The target is the phage ABA sandwich domain-containing protein.

Target sequence: MTDSEMLELAAKAAGYDVRWHEQWACYVHVAPHNTDNPPSLAGQRQVWVPLTDDGDALRLAVKLGIRFQYDRNAPPELGLPRECATALINGRWYAKAPAHGGPEAATRRVIVRAAAELGKADQCR

Starting nanobody, numbered sequentially along the chain: QLQLVESGGGLVQAGGSMRLSCAASRNIYDDILGWHRQAPGKQRELVAKIYYDGPPYADSVKGRFTISRDNTKNTVYLQMNSLKVEDTAVYYCAALDAYYVREYWGQGTQVTVSS

This is the structural model for those sequences.
């Protein structure tokens, strides 16, 4: 699954309507912000980059009820790396060892992966 | 509201190195930062970005160019190594306001790579 496929499925699972911004190679929410009566800035980001932004990832996890953790000393009996991120949704879990970008990037990635697998299940309906 | 000023461009021999700098008129913590370039007769293309999903570098510059930032100076850098004639272009510093998808562009700096 490419990152683009994963992000589109994750957006679908969250009920987000997103489009690709060609010049900046990222997704943005389609509905533009109305500036006449702006609500708080924290909830109004139009750019959507949950693989690189902690806030976008956290909001995605909260919206979908994705449980996640980062283990610095995962039990060896689970066959997991000693350090890894895990995410759990619907009795399935996903794990990623830190690599590029370190622990936060691994955590964002398992959150988005879990969201994408939810969106993948919705495609068959 | 945001001004971006590039510096560091000029003439360089193929195989050489050059560092571009971009000074911002305010802090850019929440902006997505990038370098774009436009070669003669071509469309402007993204060269490198910080805090985007997907690859941070264009395929043609991977392993040769490095983007970085210094938030204490509100400055973005592009280190360009192993320069090729096809890297000849006007290089633009740019920022994308994540809240309104508003773009801010510098004036551009010419980079010319001679063989």
């Amino acid at each position: 699954m490419t990152d683009s496929e994963m992000l589109e499925l994750a957006a679908k699972a969250a009920g987000y309507d997103v489009r690709w911004h060609e010049q900046w190679a990222c997704y943005v929410h389609v509905a533009p912000h109305n500036t006449d009566n702006p609500p708080s800035l924290a909830g109004q980001r139009q750019v959507w980059v949950p693989l690189t932004d902690d806030g976008d990832a956290l909001r995605l996890a909260v919206k979908l009820g994705i449980r996640f953790q980062y283990d610095r000393n995962a039990p060896p009996e689970l066959g997991l790396p000693r350090e890894c991120a895990t995410a759990l949704i619907n009795g399935r879990w996903y794990a990623k060892a830190p690599a590029h970008g370190g622990p936060e990037a691994a955590t964002r990635r398992v959150i988005v992966r879990a969201a994408a697998e939810l969106g993948k299940a919705d495609q068959c309906r | 509201q945001l001004q971006l000023v590039e510096s560091g461009g000029g003439l360089v021999q193929a195989g050489g190195s050059m560092r571009l700098s971009c000074a911002a008129s305010r802090n850019i913590y929440d902006d997505i930062l990038g370098w774009h370039r436009q070669a003669p007769g071509k469309q402007r293309e993204l060269v490198a970005k910080i805090y985007y999903d997907g690859p941070p570098y264009a395929d043609s510059v991977k392993g040769r160019f490095t983007i970085s930032r210094d938030n204490t100076k509100n400055t973005v850098y592009l280190q360009m190594n192993s320069l090729k004639v096809e890297d000849t272009a006007v290089y633009y510093c740019a920022a994308l306001d994540a809240y309104y998808v508003r773009e801010y562009w510098g004036q551009g700096t010419q980079v010319t790579v001679s063989s």

All structures and effects on binding described here are inferred by computation, and none has been measured.

## Trial 1: Position 94

What does A94V, a slightly larger side chain at the base of the binder's CDR3, do to the design?

It underperforms the starting design in silico and is dropped. The binder's Ala94 rests against the target's Trp24, whereas the valine variant cannot be placed reliably on the target. Valine's two extra methyl groups may need more room than the indole ring leaves.

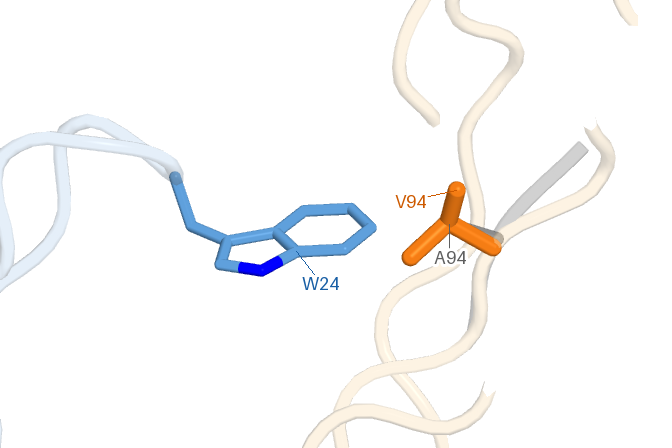
A94V beside the target's Trp24, with the old side chain in gray, the new one in orange and the target in blue. Here and below, any dashes link polar atoms that lie close in one sampled model; only those that persist from model to model count as bonds in the text.

## Trial 2: Position 100

How does the design fare when Y100S replaces an aromatic ring in CDR3 with a small polar group?

The variant outperforms the start in silico and becomes the running best. The binder's Tyr100 lies against the target's His33, while serine gives up that contact and only grazes the target's Gln46. The contacts do not explain the gain, though a small polar residue may be easier to accommodate here.

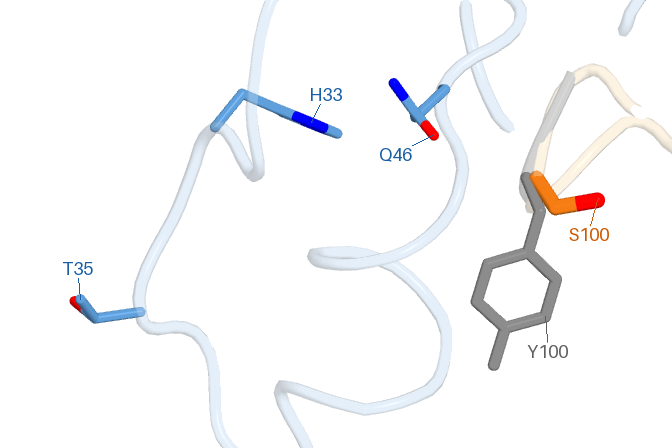
Y100S with the target's His33, Thr35 and Gln46.

## Trial 3: Positions 33, 53 and 96

What follows from changing all three loops, with L33V in CDR1, D53R in CDR2 and L96K in CDR3?

This combination underperforms the running best by a wide margin in silico and is discarded. Beforehand, the binder's Leu33 brushes the target's Trp24, its Asp53 forms a salt bridge with the target's Arg108, and its Leu96 nestles against the target's Trp24 and Val47. Afterward, no dependable binding arrangement emerges. Arginine could repel Arg108 and lysine could bury a charge on a nonpolar surface, but the trial does not separate these effects.

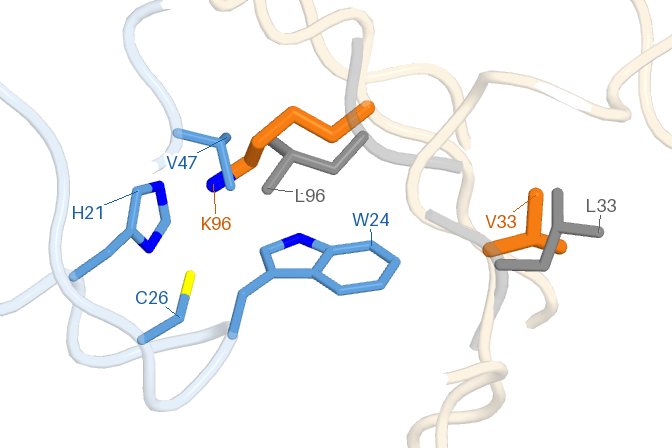
L96K and L33V, overlaid on the earlier design's pose, near the target's His21, Trp24, Cys26 and Val47.

## Trial 4: Positions 99 and 100

Does it matter if Y99F removes a hydroxyl from CDR3 while S100T adds a methyl next door?

The pair performs about level with the running best in silico and is not adopted. Like the tyrosine, the binder's Phe99 lies against the target's Leu41, Gln44 and Arg45 and shares a backbone hydrogen bond with Gln46. Threonine skims Gln46 much as serine does, although the binder's Leu96 loses contact with the target's Val47. The tyrosine hydroxyl appears dispensable.

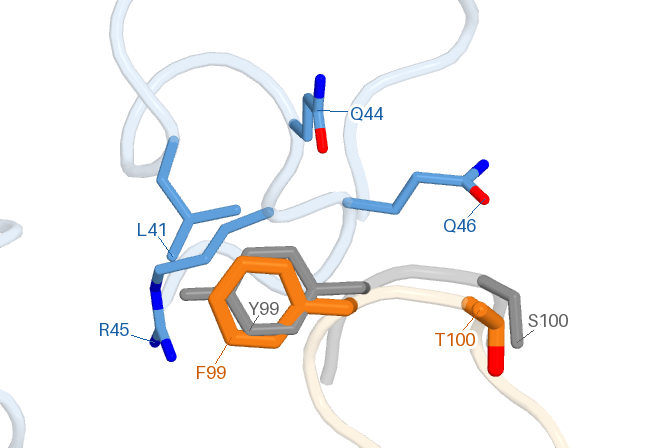
Y99F and S100T alongside the target's Leu41, Gln44, Arg45 and Gln46.

## Trial 5: Position 98

What happens when A98F puts a large ring in the middle of CDR3?

In silico the variant heavily underperforms the running best, so alanine stays. Both residues make backbone hydrogen bonds with the target's Gln46 and Val47 and touch Val47, and phenylalanine also reaches Arg45. However, the binder's Tyr51 loses its hydrogen bond to that arginine and its packing with the target's Val49 and Asp53. The ring probably displaces CDR2, whose new contacts with the target's Val49, Leu51 and Thr52 seem not to compensate.

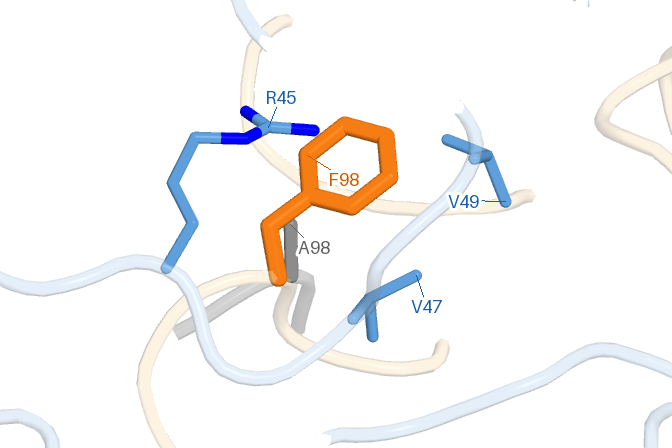
A98F among the target's Arg45, Val47 and Val49.

## Trial 6: Positions 54 and 101

What comes of removing a glycine from CDR2 with G54N and adding one to CDR3 with V101G?

Together they outperform the running best in silico, and both are carried forward. Neither residue at binder position 54 holds a steady contact. The binder's Val101 leans on the target's Val28 and Gln46, whereas glycine hardly reaches Gln46, and the binder's Tyr99 loses contact with the target's Leu41. Reduced packing offers no clear explanation, and neither change can be credited alone.

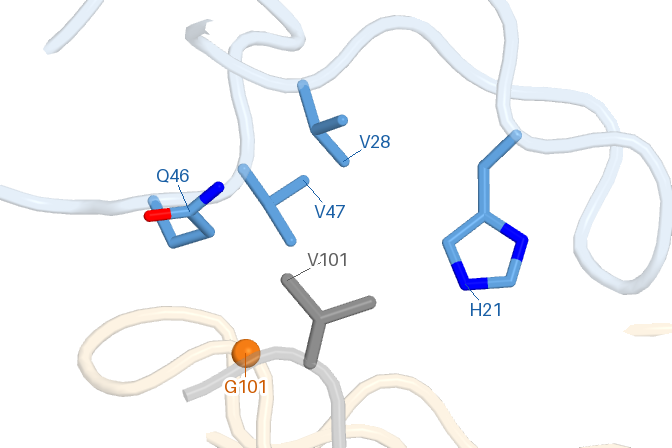
V101G near the target's His21, Val28, Gln46 and Val47.

## Trial 7: Positions 56, 98 and 103

How do P56E in CDR2 and A98S and E103D in CDR3 work as a set?

The result outperforms the running best in silico and takes its place. The binder's Ser98 keeps alanine's backbone bonds to the target's Gln46 and Val47 and adds a hydrogen bond to Arg45. Its Asp103 retains glutamate's hydrogen bond to the target's Trp24 and also presses against that residue.

In CDR2, Glu56 brushes the target's Thr52, where proline has no steady contact, and Asn54 settles against the same threonine. The binder's Ile32 loses contact with the target's Val47. The added hydrogen bond is a plausible contributor, but the credit belongs to the set.

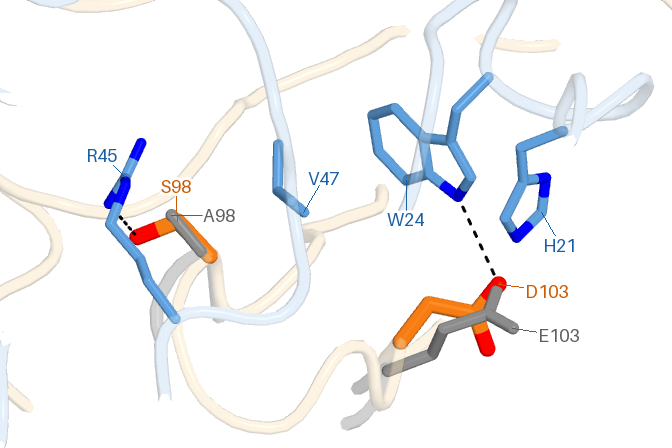
A98S and E103D with the target's His21, Trp24, Arg45 and Val47.

## Trial 8: Position 34

What is the effect of G34F, which gives a CDR1 glycine an aromatic side chain?

It underperforms the running best severely in silico, and glycine is kept. The binder's Gly34 only skims the target's Trp24, while phenylalanine packs against it. In exchange, the binder's Ile32 and Leu46 lose their contacts with Trp24, and its His36 loses a hydrogen bond to the target's Gln23. Glycine seems to leave the space that lets the tryptophan sit among these residues.

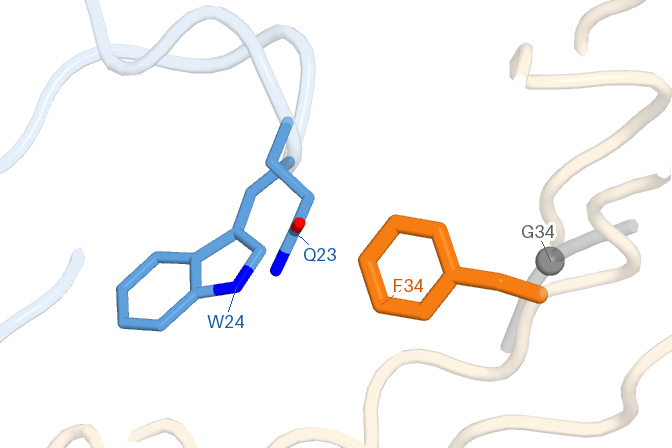
G34F next to the target's Gln23 and Trp24.

## Trial 9: Position 96

How does the design respond to L96E, which places an acid in CDR3?

The glutamate variant greatly underperforms the running best in silico and is set aside. The binder's Leu96 covers the target's Trp24 and Val47, and with glutamate no reliable complex is predicted. A carboxylate would have to shed water to lie on that nonpolar surface. This suggests that the position needs a hydrophobic residue, in keeping with the earlier variant containing lysine.

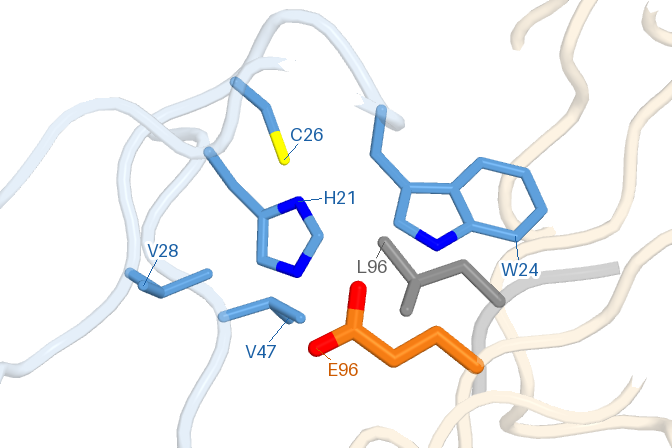
L96E with the target's His21, Trp24, Cys26, Val28 and Val47.

## Trial 10: Position 98

What does S98H do by exchanging a hydroxyl in CDR3 for a polar ring?

Histidine underperforms the running best in silico, so serine remains. The binder's His98 still packs and hydrogen bonds with the target's Val47, and it gains a hydrogen bond to the target's Asp56. It lacks serine's bond to Arg45 and the backbone bond to Gln46. As with phenylalanine, a ring here appears to cost more in existing interactions than it adds.

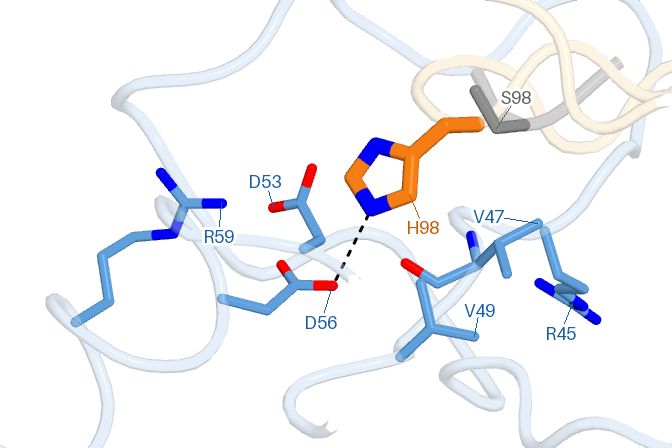
S98H among the target's Arg45, Val47, Val49, Asp53, Asp56 and Arg59.

## Trial 11: Positions 32, 51 and 94

Where does the design stand after I32V in CDR1, Y51M in CDR2 and A94E in CDR3?

It underperforms the running best by a large margin in silico, and none of the changes is kept. In the running best, Ile32 and Ala94 touch the target's Trp24, while Tyr51 hydrogen bonds to the target's Arg45 and Asp53 and lies against Val49, Thr52 and Asp53. The variant has no trustworthy placement. Methionine cannot replace tyrosine's hydroxyl, and glutamate brings bulk and charge beside Trp24, so either could contribute.

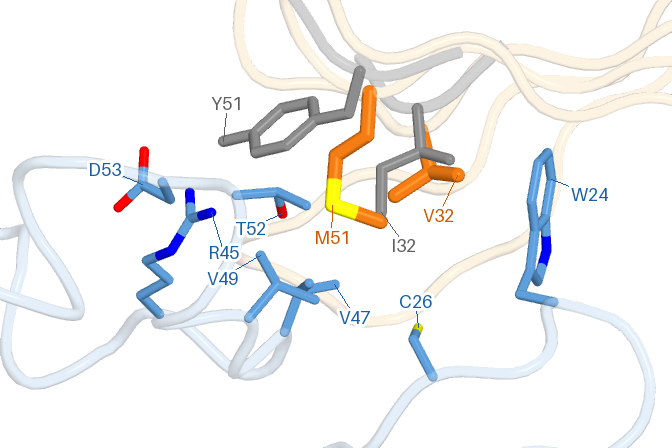
Y51M and I32V with target residues including Trp24, Arg45, Val49, Thr52 and Asp53.

## Trial 12: Positions 32 and 51

What if CDR1 gains a ring through I32F while CDR2 gives one up through Y51T?

In silico this pair sharply underperforms the running best and is dropped. The binder's Phe32 extends isoleucine's contact with the target's Trp24 to Val47 and Val49. Its Thr51, however, merely grazes the target's Thr52, without tyrosine's hydrogen bonds to Arg45 and Asp53.

The binder's Tyr52 picks up the target's Asp53, but its His36 and Asp103 lose their hydrogen bonds to the target's Gln23 and Trp24, respectively. Extra nonpolar contact apparently cannot replace this polar network, although neither change is tested alone.

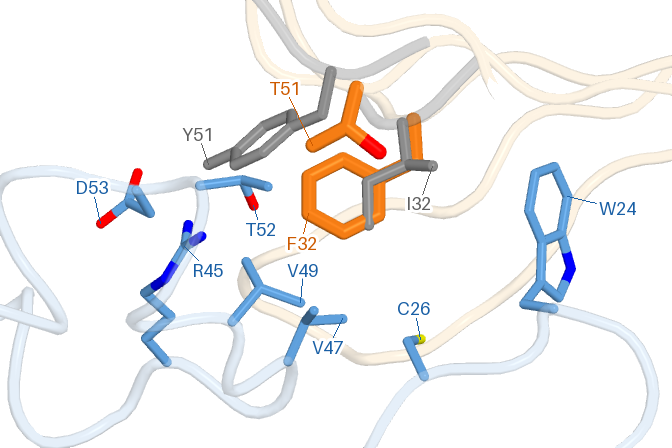
I32F and Y51T with target residues including Trp24, Arg45, Val47, Val49, Thr52 and Asp53.

## Trial 13: Positions 54, 100 and 101

How does N54D in CDR2 fare alongside S100Y and G101V, which restore two starting residues in CDR3?

The trio underperforms in silico, leaving the running best unchanged. The binder's Asp54 keeps asparagine's packing with the target's Thr52 and adds a hydrogen bond to it. Tyr100, like serine, makes only glancing contact, while Val101 reaches beyond glycine to rest on the target's Val28 and Gln46. The binder's Leu96 loses contact with the target's Val47, so the bulkier loop may sit less well.

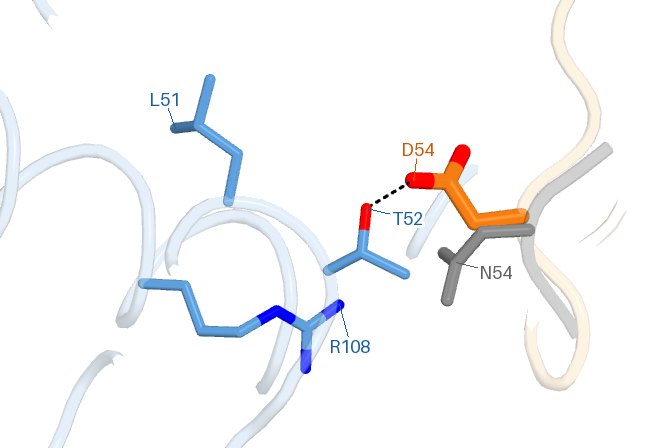
N54D near the target's Leu51, Thr52 and Arg108.

## Trial 14: Positions 54 and 96

What do two longer, more flexible side chains bring, with N54K in CDR2 and L96M in CDR3?

They underperform the running best in silico and are not retained. The binder's Lys54 still touches the target's Thr52 but puts a positive charge near the target's Arg109. Methionine preserves leucine's contacts with the target's Trp24 and Val47. Elsewhere, the binder's Ile32 gains contact with Val47, and its His36 loses the bond to the target's Gln23. Charge repulsion or altered packing could be responsible.

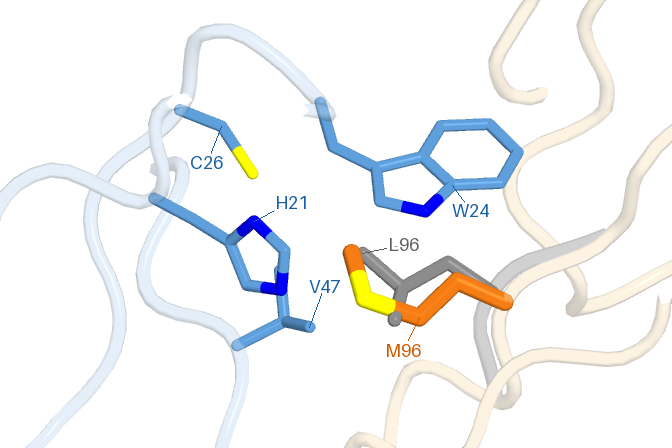
L96M beside the target's His21, Trp24, Cys26 and Val47.

## Trial 15: Positions 100 and 101

What do S100Y and G101V do in CDR3 when the binder's Asn54 is left alone?

This variant underperforms the running best in silico, so serine and glycine stay. Tyrosine, like serine, scarcely meets the target's Gln46. Valine adds packing with the target's Val28 and Gln46, and the binder's Tyr99 gains contact with the target's Gln44, yet its Leu96 again parts from the target's Val47. The pair is thus unfavorable even without N54D, perhaps because it trades a central contact for peripheral ones.

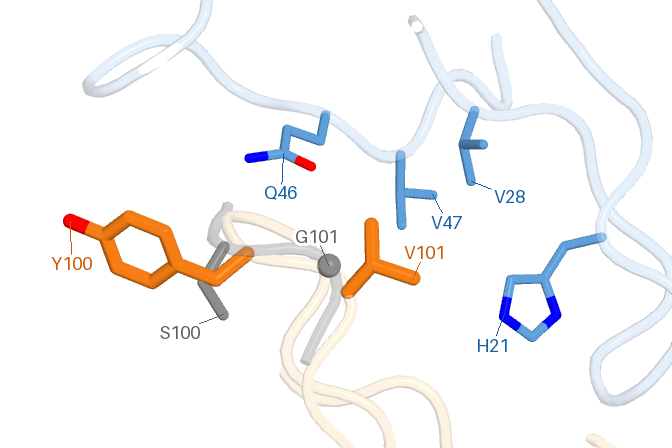
G101V and S100Y with the target's His21, Val28, Gln46 and Val47.

## Trial 16: Positions 52 and 95

What is the result of pairing Y52L in CDR2 with A95M in CDR3?

The pairing underperforms in silico, and the running best stands. The binder's Tyr52 lightly touches the target's Thr52 and Asp53, while leucine brushes only Thr52. At binder position 95, alanine and methionine both make minimal contact with the target's Trp24. These local differences explain little, but the binder's His36 loses its hydrogen bond to the target's Gln23, hinting at an indirect shift.

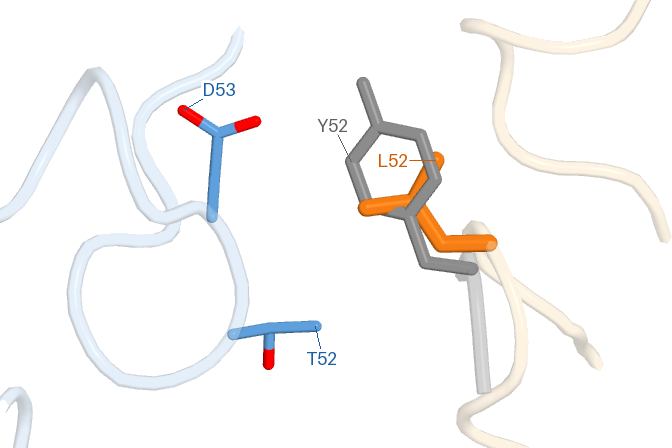
Y52L next to the target's Thr52 and Asp53.

## Trial 17: Position 96

Does L96I, which moves a branch within one CDR3 side chain, make a difference?

It does: isoleucine underperforms the running best in silico, and leucine is retained. Both isomers lie against the target's Trp24 and Val47, but with isoleucine the bond between the binder's His36 and the target's Gln23 disappears. Shape therefore seems to matter as well as hydrophobicity, and branching nearer the backbone may alter how the target's loop is seated.

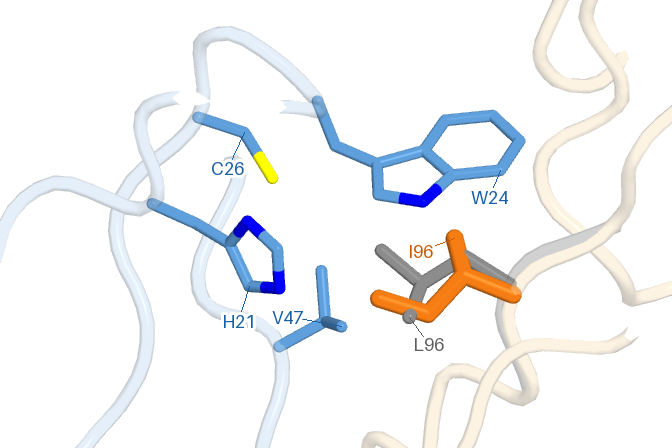
L96I among the target's His21, Trp24, Cys26 and Val47.

## Trial 18: Positions 53, 101 and 103

How do D53E in CDR2 and G101V and D103S in CDR3 add up?

They roughly match the running best in silico and are not carried forward. Neither acid at binder position 53 has a steady target contact. The binder's Ser103 keeps aspartate's hydrogen bond to the target's Trp24 without the packing, while Val101 adds packing with the target's Val28 and Gln46. The binder's Tyr99 gains contact with the target's Gln44, and its His36 loses the bond to the target's Gln23. These gains and losses may cancel.

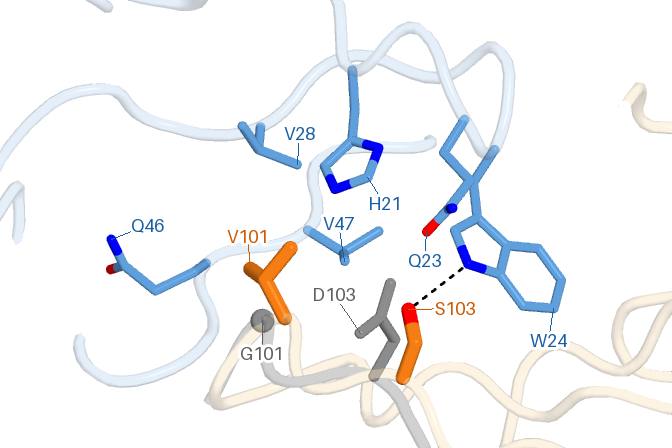
G101V and D103S with the target's His21, Gln23, Trp24, Val28, Gln46 and Val47.

## What the target asks of a binder

The overall best design comes from trial 7 and far outperforms the start in silico. It carries G54N, P56E, A98S, Y100S, V101G and E103D.

Final sequence: QLQLVESGGGLVQAGGSMRLSCAASRNIYDDILGWHRQAPGKQRELVAKIYYDNPEYADSVKGRFTISRDNTKNTVYLQMNSLKVEDTAVYYCAALDSYSGRDYWGQGTQVTVSS

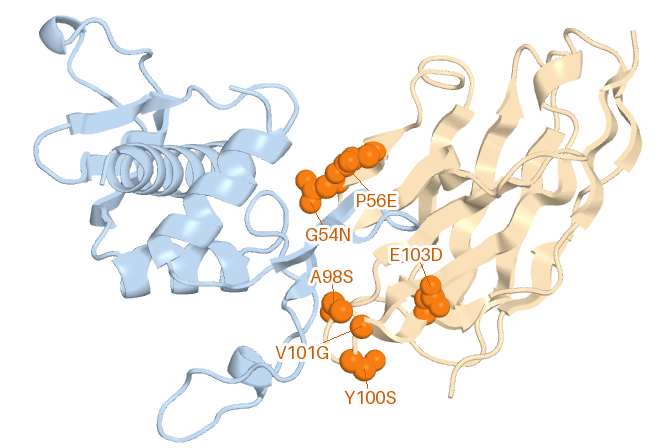
The whole final complex, with the target in pale blue, the binder in pale orange and side chains that differ from the start as orange spheres.

The predictions favor a binder that closely surrounds the target's Trp24. In the confidently modelled final interface, the binder's Ile32, His36, Leu46, Ala94, Leu96 and Asp103 do this, with Gly34 apparently leaving room. Leucine is preferred at position 96, and every residue tried at 103 can hydrogen bond to the tryptophan. Nearby, the binder's Lys49 bonds to the backbone of the target's Trp24 and Ala25, while the framework's His36 and Trp105 hold the target's Gln23.

Along the target's Arg45 to Val47, the predictions favor backbone pairing with CDR3, using a small residue such as serine at binder position 98 and an aromatic ring at 99. Serine is preferred to tyrosine at 100, while the case for glycine at 101 is less certain. The binder's Tyr51 supplies a ring and a hydroxyl that link the target's Arg45 and Asp53, and its neutral Asn54 rests on the target's Thr52.

The predictions disfavor added bulk at binder positions 34 and 94, rings at 98, and charge or altered branching at 96. Replacing Tyr51 or placing positive charges near the target's Arg108 and Arg109 also looks risky, though that evidence comes only from combined changes. Overall, they favor preserving the fit around the target's Trp24 and the existing hydrogen bonds over adding contact with larger side chains.